Student: The target is a DUF2057 family protein from Shewanella: MKAQHIVLYSILLLMASQVQGASLSVGDNLKIESINGQRVNAQEVELKEGIHMVALKFSDFYVINAEDSGWVRSEPLFTRVQIEQGEAVMLQTHPLHSEEEAQEFLEDPVVNLVSNKRADGRQMLMNQSQIVTHLLQGK

The starting binder is a nanobody: QVQLVESGGGLVQVGGSLRLSCVVSGSITSLYIIGWYRQAPGKRREMVADITSGGITFYAGSVKGRFTISRDNAKKTSYLQMNNVKPEDTGVYYCRLLTLYDYWGQGTQVTVSS

A model of the two together, with the target as the first chain:
């Protein structure tokens, strides 16, 4: 094996290792419950490039006063994420400082989509009945 | 089929105003985000403004206070009112509709002349 072949194999291995799958992560008050119907329950997953149906759950803890505090949790919230090869996508809420702000967020849940490859944008989260309506109408 | 048609682009003087329209044709749900993105030559496409079905608006920092997004749900139309335009507002403006699926228009050119 000539030295040129060893260098070529090393370059190919480096290029192959640079061609990694995409990833999806979420902010601290979110959890990835499932991807394409498969339960994952994680803050970050590696995914293949392509389109994924993602179910998230919102959960955060708020102190109301010295005697009263509690969790705000959502039912599963769904979104469709298109991810490109080698892309890292993060879904996160804007800062939520109170139970009232969290409840307002959950009435019309819109998160920031932050990407290392595309312009940042907004991403809508849908409850189950909303996603079913979209699937029946938006084909 | 869902289609987005932008209109209202063109030439505008620095400090002037322009109104863009995006008409959605086809069957869509009542729950969607519609908005505007722009791309200047040699730059990445960037968000300009979004508006939710509930009327919540989001703006890029560079346009806040100068641009106003609105929507008419009955006409399935979004408007971007561009006031006090600057040379850096020059670019192709794309309408984006987000339901469960992501739809884009073909874009309309806005050119700010000094």
């Amino acid at each position: 094996m000539k030295a040129q072949h060893i260098v070529l194999y090393s370059i190919l291995l480096l290029m192959a290792s640079q061609v990694q799958g995409a990833s999806l992560s979420v902010g601290d008050n979110l959890k990835i419950e499932s991807i394409n119907g498969q339960r994952v329950n994680a803050q970050e997953v590696e995914l293949k490039e392509g389109i994924h149906m993602v179910a998230l759950k919102f959960s955060d803890f708020y102190v109301i006063n010295a005697e009263d505090s509690g969790w705000v949790r959502s039912e599963p919230l769904f979104t469709r994420v298109q991810i490109e090869q080698g892309e890292a996508v993060m879904l996160q809420t804007h800062p939520l400082h109170s139970e009232e702000e969290a409840q307002e967020f959950l009435e019309d849940p819109v998160v920031n989509l932050v990407s290392n490859k595309r312009a940042d944008g907004r991403q809508m989260l849908m409850n189950q009945s909303q996603i079913v309506t979209h699937l029946l109408q938006g084909k | 089929q869902v289609q987005l048609v932008e209109s209202g682009g063109g030439l505008v003087q620095v400090g002037g105003s322009l109104r863009l329209s995006c008409v959605v044709s086809g069957s869509i749900t009542s729950l969607y985000i519609i908005g505007w993105y722009r791309q200047a030559p040699g730059k990445r496409r960037e968000m300009v403004a979004d508006i939710t079905s509930g009327g919540i608006t989001f703006y890029a920092g560079s346009v806040k206070g100068r641009f106003t997004i609105s929507r008419d749900n009955a006409k399935k139309t979004s408007y971007l009112q561009m006031n006090n335009v600057k040379p850096e507002d020059t670019g192709v403006y794309y309408c984006r509709l987000l339901t469960l699926y992501d739809y884009w228009g073909q874009g309309t050119q806005v050119t700010v002349s000094s």

All structures here, and all judgments of whether binding rises, falls or holds, are computed rather than measured.

Suppose Y32V and Y103W, numbered sequentially along the chain, were introduced into the binder. What would happen to its binding?

Tutor: It would probably weaken a great deal. The binder's Tyr32, in CDR1, only grazes target Met124, and Tyr103, in CDR3, has no steady partner. The variant cannot be placed reliably on the target, and those sparse contacts explain neither the loss nor which replacement causes it.

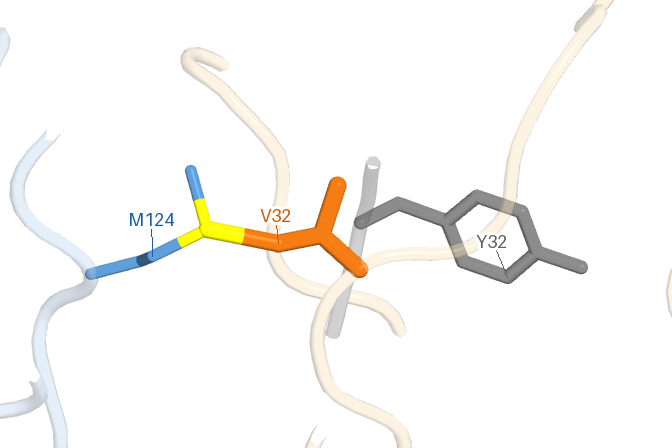
Y32V is shown near target Met124, with the old side chain gray, the new one orange and the target's residues blue. The close-ups each come from a single predicted structure, whose polar contacts are dashed; the text counts only contacts that most of the models share.

Student: What's the effect of G54P on binding?

Tutor: Negative, and strongly so in the prediction. Gly54 in CDR2 just brushes target Asp108, while the proline variant has no dependable binding position. Proline restricts the backbone, so it may distort this loop.

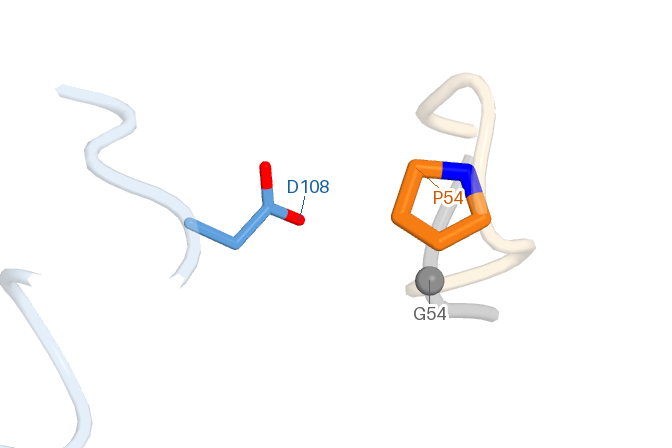
G54P is shown beside target Asp108.

Student: Predict the direction in which Y103L shifts affinity.

Tutor: Downward; affinity likely drops sharply, and no convincing complex emerges. Tyr103 has no lasting target contact to lose, so its aromatic ring may instead support the binder's own CDR3.

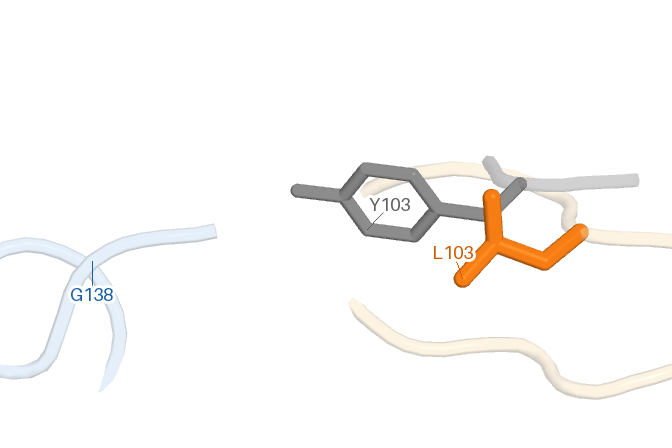
Y103L is shown with target Gly138.

Student: Do T29E and F58Y together do anything to binding at all?

Tutor: Yes, they are predicted to weaken it. Thr29 in CDR1 hydrogen-bonds to target His134 and rests against Gln137, while Phe58 in CDR2 lies on target Val110 and Arg122. Glutamate adds length and charge, and tyrosine adds a hydroxyl. Either could disturb the fit, but the variant's placement is too uncertain to tell.

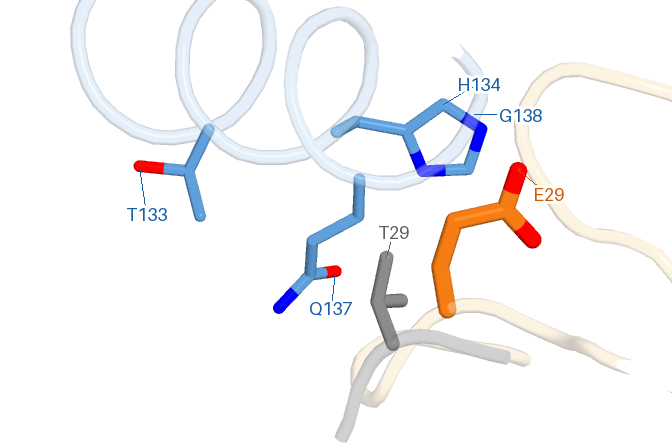
T29E is shown with target Thr133, His134, Gln137 and Gly138.

Student: Could D50M with L98F cost the binder some of its grip?

Tutor: Yes, the modelled grip loosens greatly. Asp50 in CDR2 sits against target Arg122, and Leu98 in CDR3 against target Gln123. Methionine removes a negative charge beside that arginine, and phenylalanine may crowd its neighbours. With both changed and no trustworthy complex, neither can be singled out.

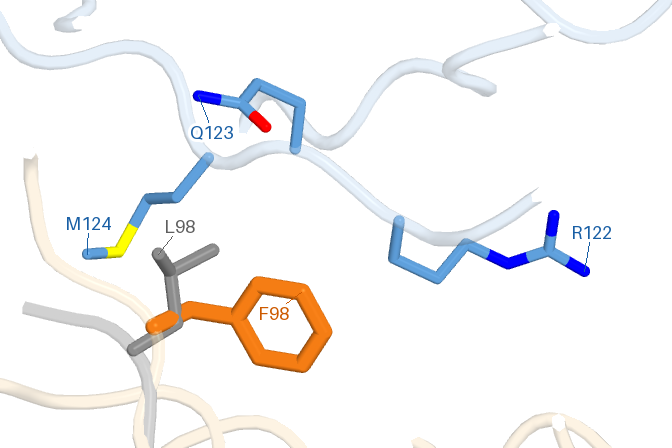
L98F is shown near target Arg122, Gln123 and Met124, with the variant laid onto the parent's pose.

Student: Does L31R sacrifice binding strength?

Tutor: No, predicted strength improves greatly, and this variant replaces the starting design as the parent. Leu31 in CDR1 lies against target Met124, Gln130 and His134. Arginine keeps the Met124 contact, forms a salt bridge with target Asp108, and hydrogen-bonds to Gln130 and the backbones of Pro109 and Leu125. Its long stem can pack much as leucine does, while its charged tip seems to suit the surrounding oxygens.

Elsewhere, binder Asp50 now forms a salt bridge with Arg122 and framework Tyr37 meets target Ala119, although binder Thr52 loses its hydrogen bond to Asp108 and Phe58 leaves Val110.

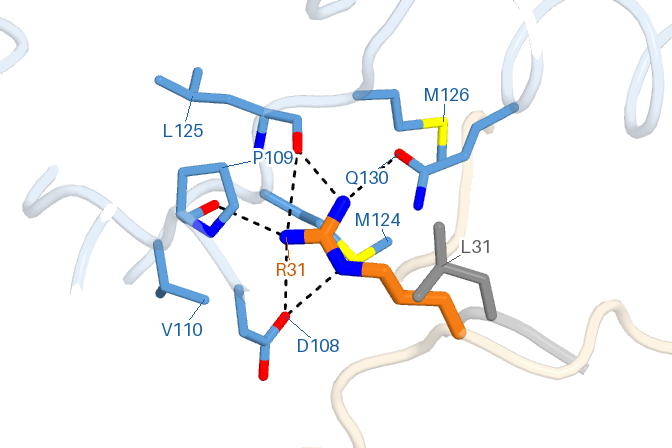
L31R is shown among target Asp108, Pro109, Met124, Leu125 and Gln130.

Student: Suppose R31G were introduced into this parent. What would happen?

Tutor: Binding would probably weaken severely. Glycine has no side chain to supply the arginine's salt bridge, hydrogen bonds or packing, and the binder no longer finds a clear seat on the target. Arg31 stays.

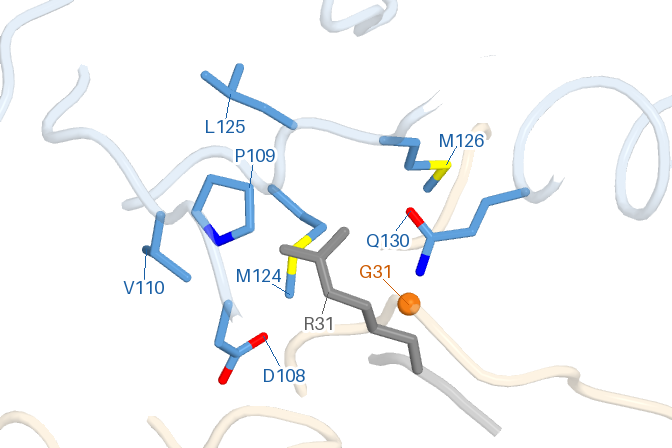
R31G is shown among target Asp108, Pro109, Met124, Leu125 and Gln130.

Student: What's the effect of Y101S?

Tutor: Negative, by prediction. In the parent, Tyr101 of CDR3 leans on target Arg80 and Lys139, whereas serine only skims Arg80 and His134. Binder Leu100 gains contact with target Met53, but framework Arg44 loses its hydrogen bond to the backbone of target Arg118. A broad ring probably covers the long target side chains in a way serine cannot.

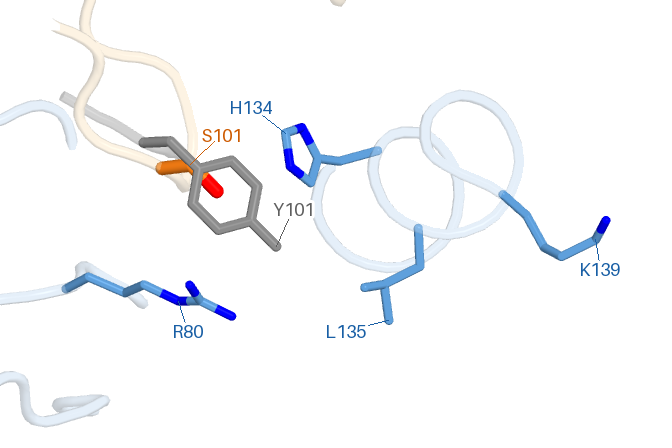
Y101S is shown with target Arg80, His134, Leu135 and Lys139.

Student: Which way does L98H shift affinity?

Tutor: Upward; affinity likely rises. Leu98 contacts only target Gln123. Histidine keeps that contact, reaches Met124 and hydrogen-bonds to its backbone, which a leucine side chain cannot do. A compact polar ring thus appears to suit this target strand. Binder Ile33 also gains contact with Arg122, while Asp50 trades its salt bridge for simple packing. His98 joins Arg31 in the parent.

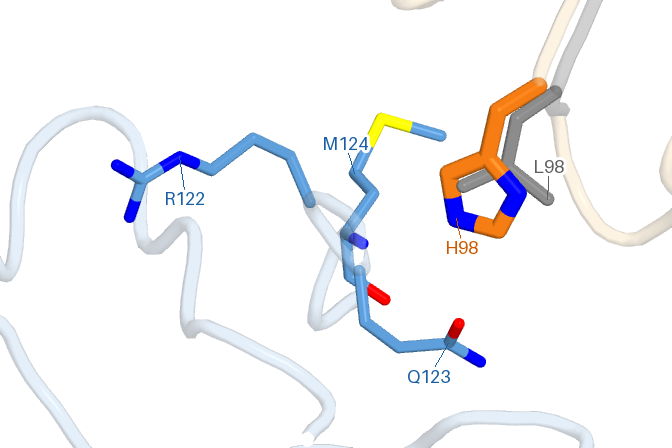
L98H is shown beside target Arg122, Gln123 and Met124.

Student: Does pairing T52I with Y101F do anything to binding?

Tutor: Yes, it is expected to strengthen it, and both replacements are carried forward. Thr52 in CDR2 hardly reaches target Asp108 and Val110, whereas isoleucine settles against the nonpolar Val110. Phe101 keeps the tyrosine's contacts with target Arg80 and His134, gives up packing and a backbone hydrogen bond at Lys139, and gains Leu135.

The Asp50 salt bridge returns, while hydrogen bonds from Arg31 to Gln130 and from the Leu100 backbone to His134 disappear. Better hydrophobic matching is a plausible reason for the gain, but the credit belongs to the pair.

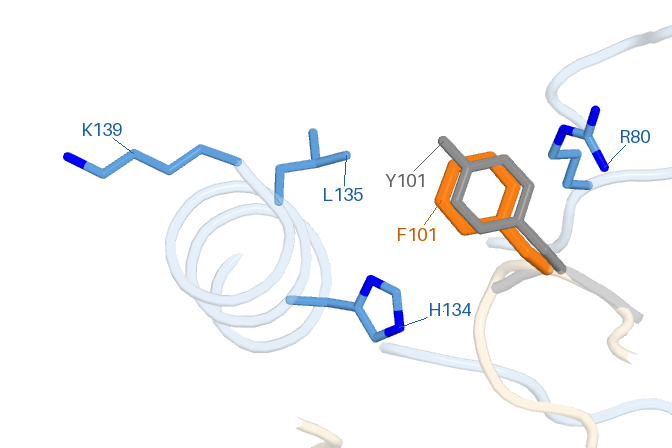
Y101F is shown with target Arg80, His134, Leu135 and Lys139.

Student: Could Y32D with L100Q cost the binder some grip?

Tutor: Yes, the predicted grip loosens drastically. Binder position 32 only grazes Met124 either way. Leu100 in CDR3 nestles among target Met53, Arg80, Met126, Ile131, His134 and Leu135. Glutamine adds hydrogen bonds, including to target Thr79 and the backbones of Arg80 and Met124, but loses Met53 and Leu135. Those bonds may not repay the cost of taking an amide out of water into a largely greasy pocket, though Asp32 could also contribute.

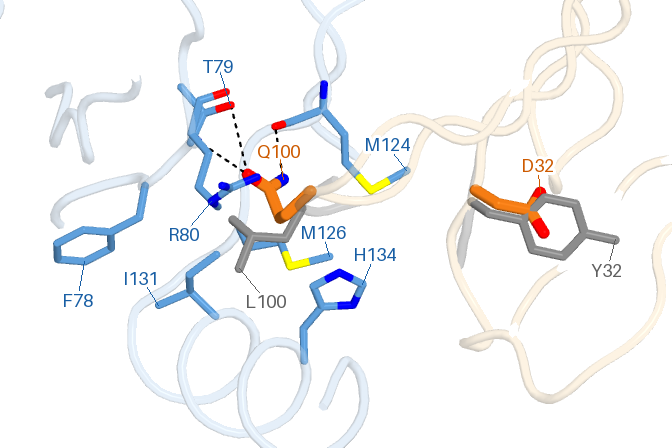
L100Q and Y32D are shown with target Thr79, Arg80, Met124, Met126, Ile131 and His134.

Student: Does G54R sacrifice binding strength?

Tutor: No, computed strength is about the same, and the parent keeps Gly54. Arginine turns a glancing contact with target Asp108 into packing and a salt bridge, but binder Ile33 loses target Gln123 and Leu100 loses Leu135. These changes may cancel, and Asp108 already has a partner in Arg31.

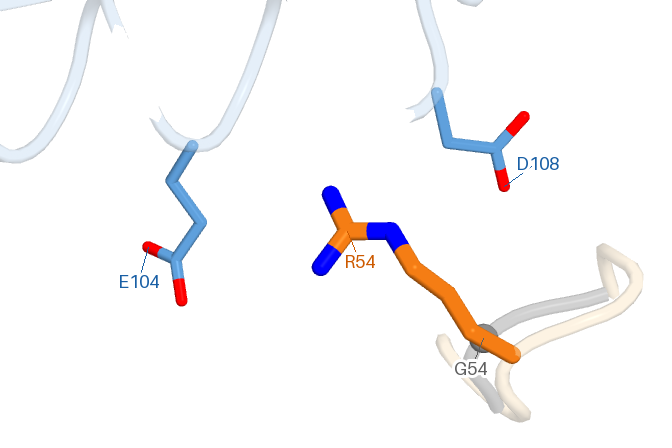
G54R is shown near target Glu104 and Asp108.

Student: Suppose T29P and H98L were introduced together. What would happen to binding?

Tutor: It would probably weaken. Pro29 keeps the threonine's contact with target His134 and adds Gln137, but Leu98 loses the hydrogen bond to the Met124 backbone and scarcely meets that strand. Binder Arg96 and Thr99 lose hydrogen bonds to the Arg122 backbone and His134 respectively, although Arg31 and Leu100 regain theirs. This agrees with the earlier benefit of histidine without clearing proline of a role.

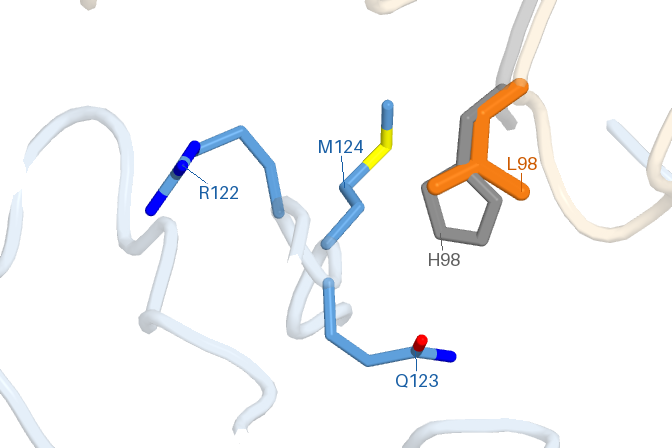
H98L is shown beside target Arg122, Gln123 and Met124.

Student: What's the effect of T29S?

Tutor: Neutral, as modelled. Threonine rests on target His134, while serine only brushes His134 and Gln137, so close packing by threonine's methyl group seems dispensable. The parent is unchanged.

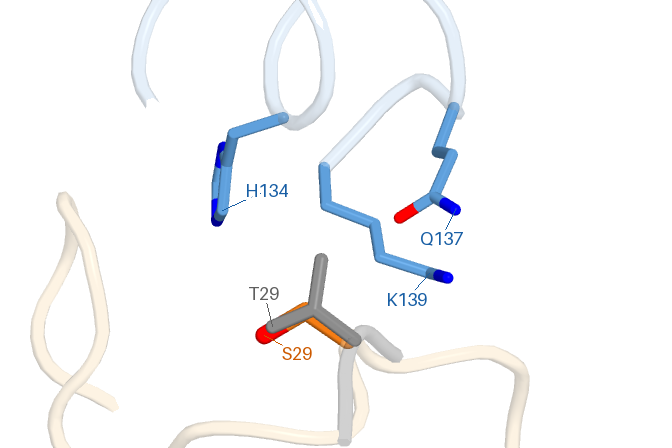
T29S is shown with target His134, Gln137 and Lys139.

Student: Predict the direction in which T29I shifts affinity.

Tutor: Downward; affinity likely falls steeply. Ile29 loses the His134 contact and finds no steady substitute. Binder Tyr32 gains packing against Met124, but Arg31 loses its salt bridge to Asp108 and its hydrogen bond to the Pro109 backbone. Since serine is tolerated, a larger side chain lacking the hydroxyl may shift CDR1 and pull Arg31 out of place.

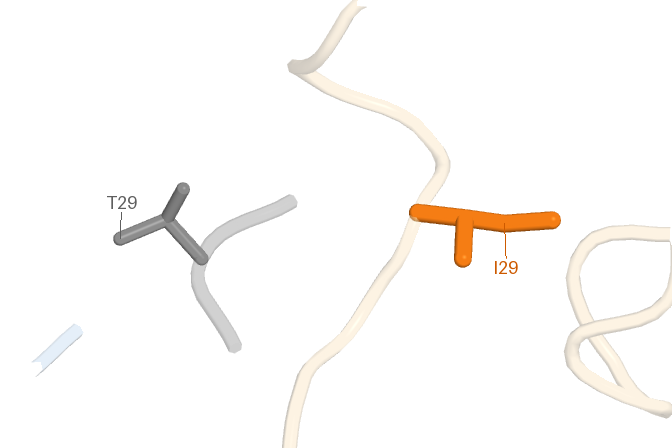
T29I is shown with the parent laid onto the variant's pose and no target residue close enough to draw.

Student: Which design comes out best overall?

Tutor: The one carrying L31R, T52I, L98H and Y101F, which has a confidently modelled interface and is predicted to bind far better than the start. Its sequence is: QVQLVESGGGLVQVGGSLRLSCVVSGSITSRYIIGWYRQAPGKRREMVADIISGGITFYAGSVKGRFTISRDNAKKTSYLQMNNVKPEDTGVYYCRLHTLFDYWGQGTQVTVSS

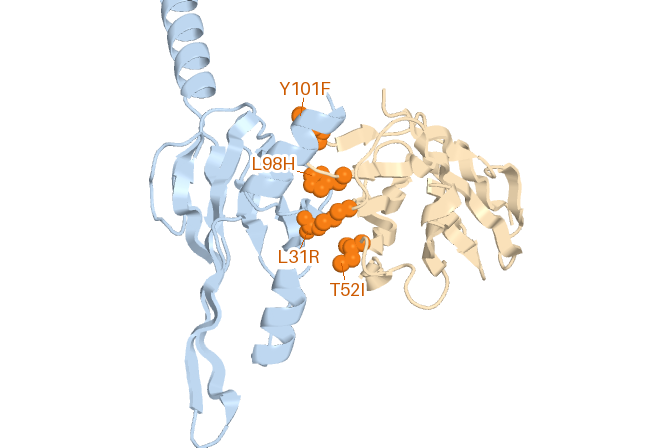
The whole final complex is shown with the target pale blue, the binder pale orange and the side chains that differ from the start as orange spheres.

Student: What does this target want from a binder?

Tutor: The predictions favor polar groups that meet the target's charges and exposed backbone. Binder Arg31 reaches Asp108 and the backbones of Pro109 and Leu125. Along the target strand from Arg122 to Met124, binder His98 and Arg96 bond to the backbone, Asp50 pairs with Arg122, and Ile33 and Phe58 supply packing.

They also favor nonpolar side chains on the target's greasy patches: Leu100 in the pocket around Met53, Met126 and Ile131, an aromatic ring at 101 against Arg80 and the helix bearing His134, and Ile52 on Val110. The evidence for Leu100, Ile52 and phenylalanine over tyrosine comes only from paired replacements.

Finally, they favor keeping Tyr103 and a small hydroxyl-bearing residue at binder position 29. They argue against isoleucine at 29, glycine at 31, proline at 54, serine at 101 and probably a polar residue at 100, even one that adds hydrogen bonds.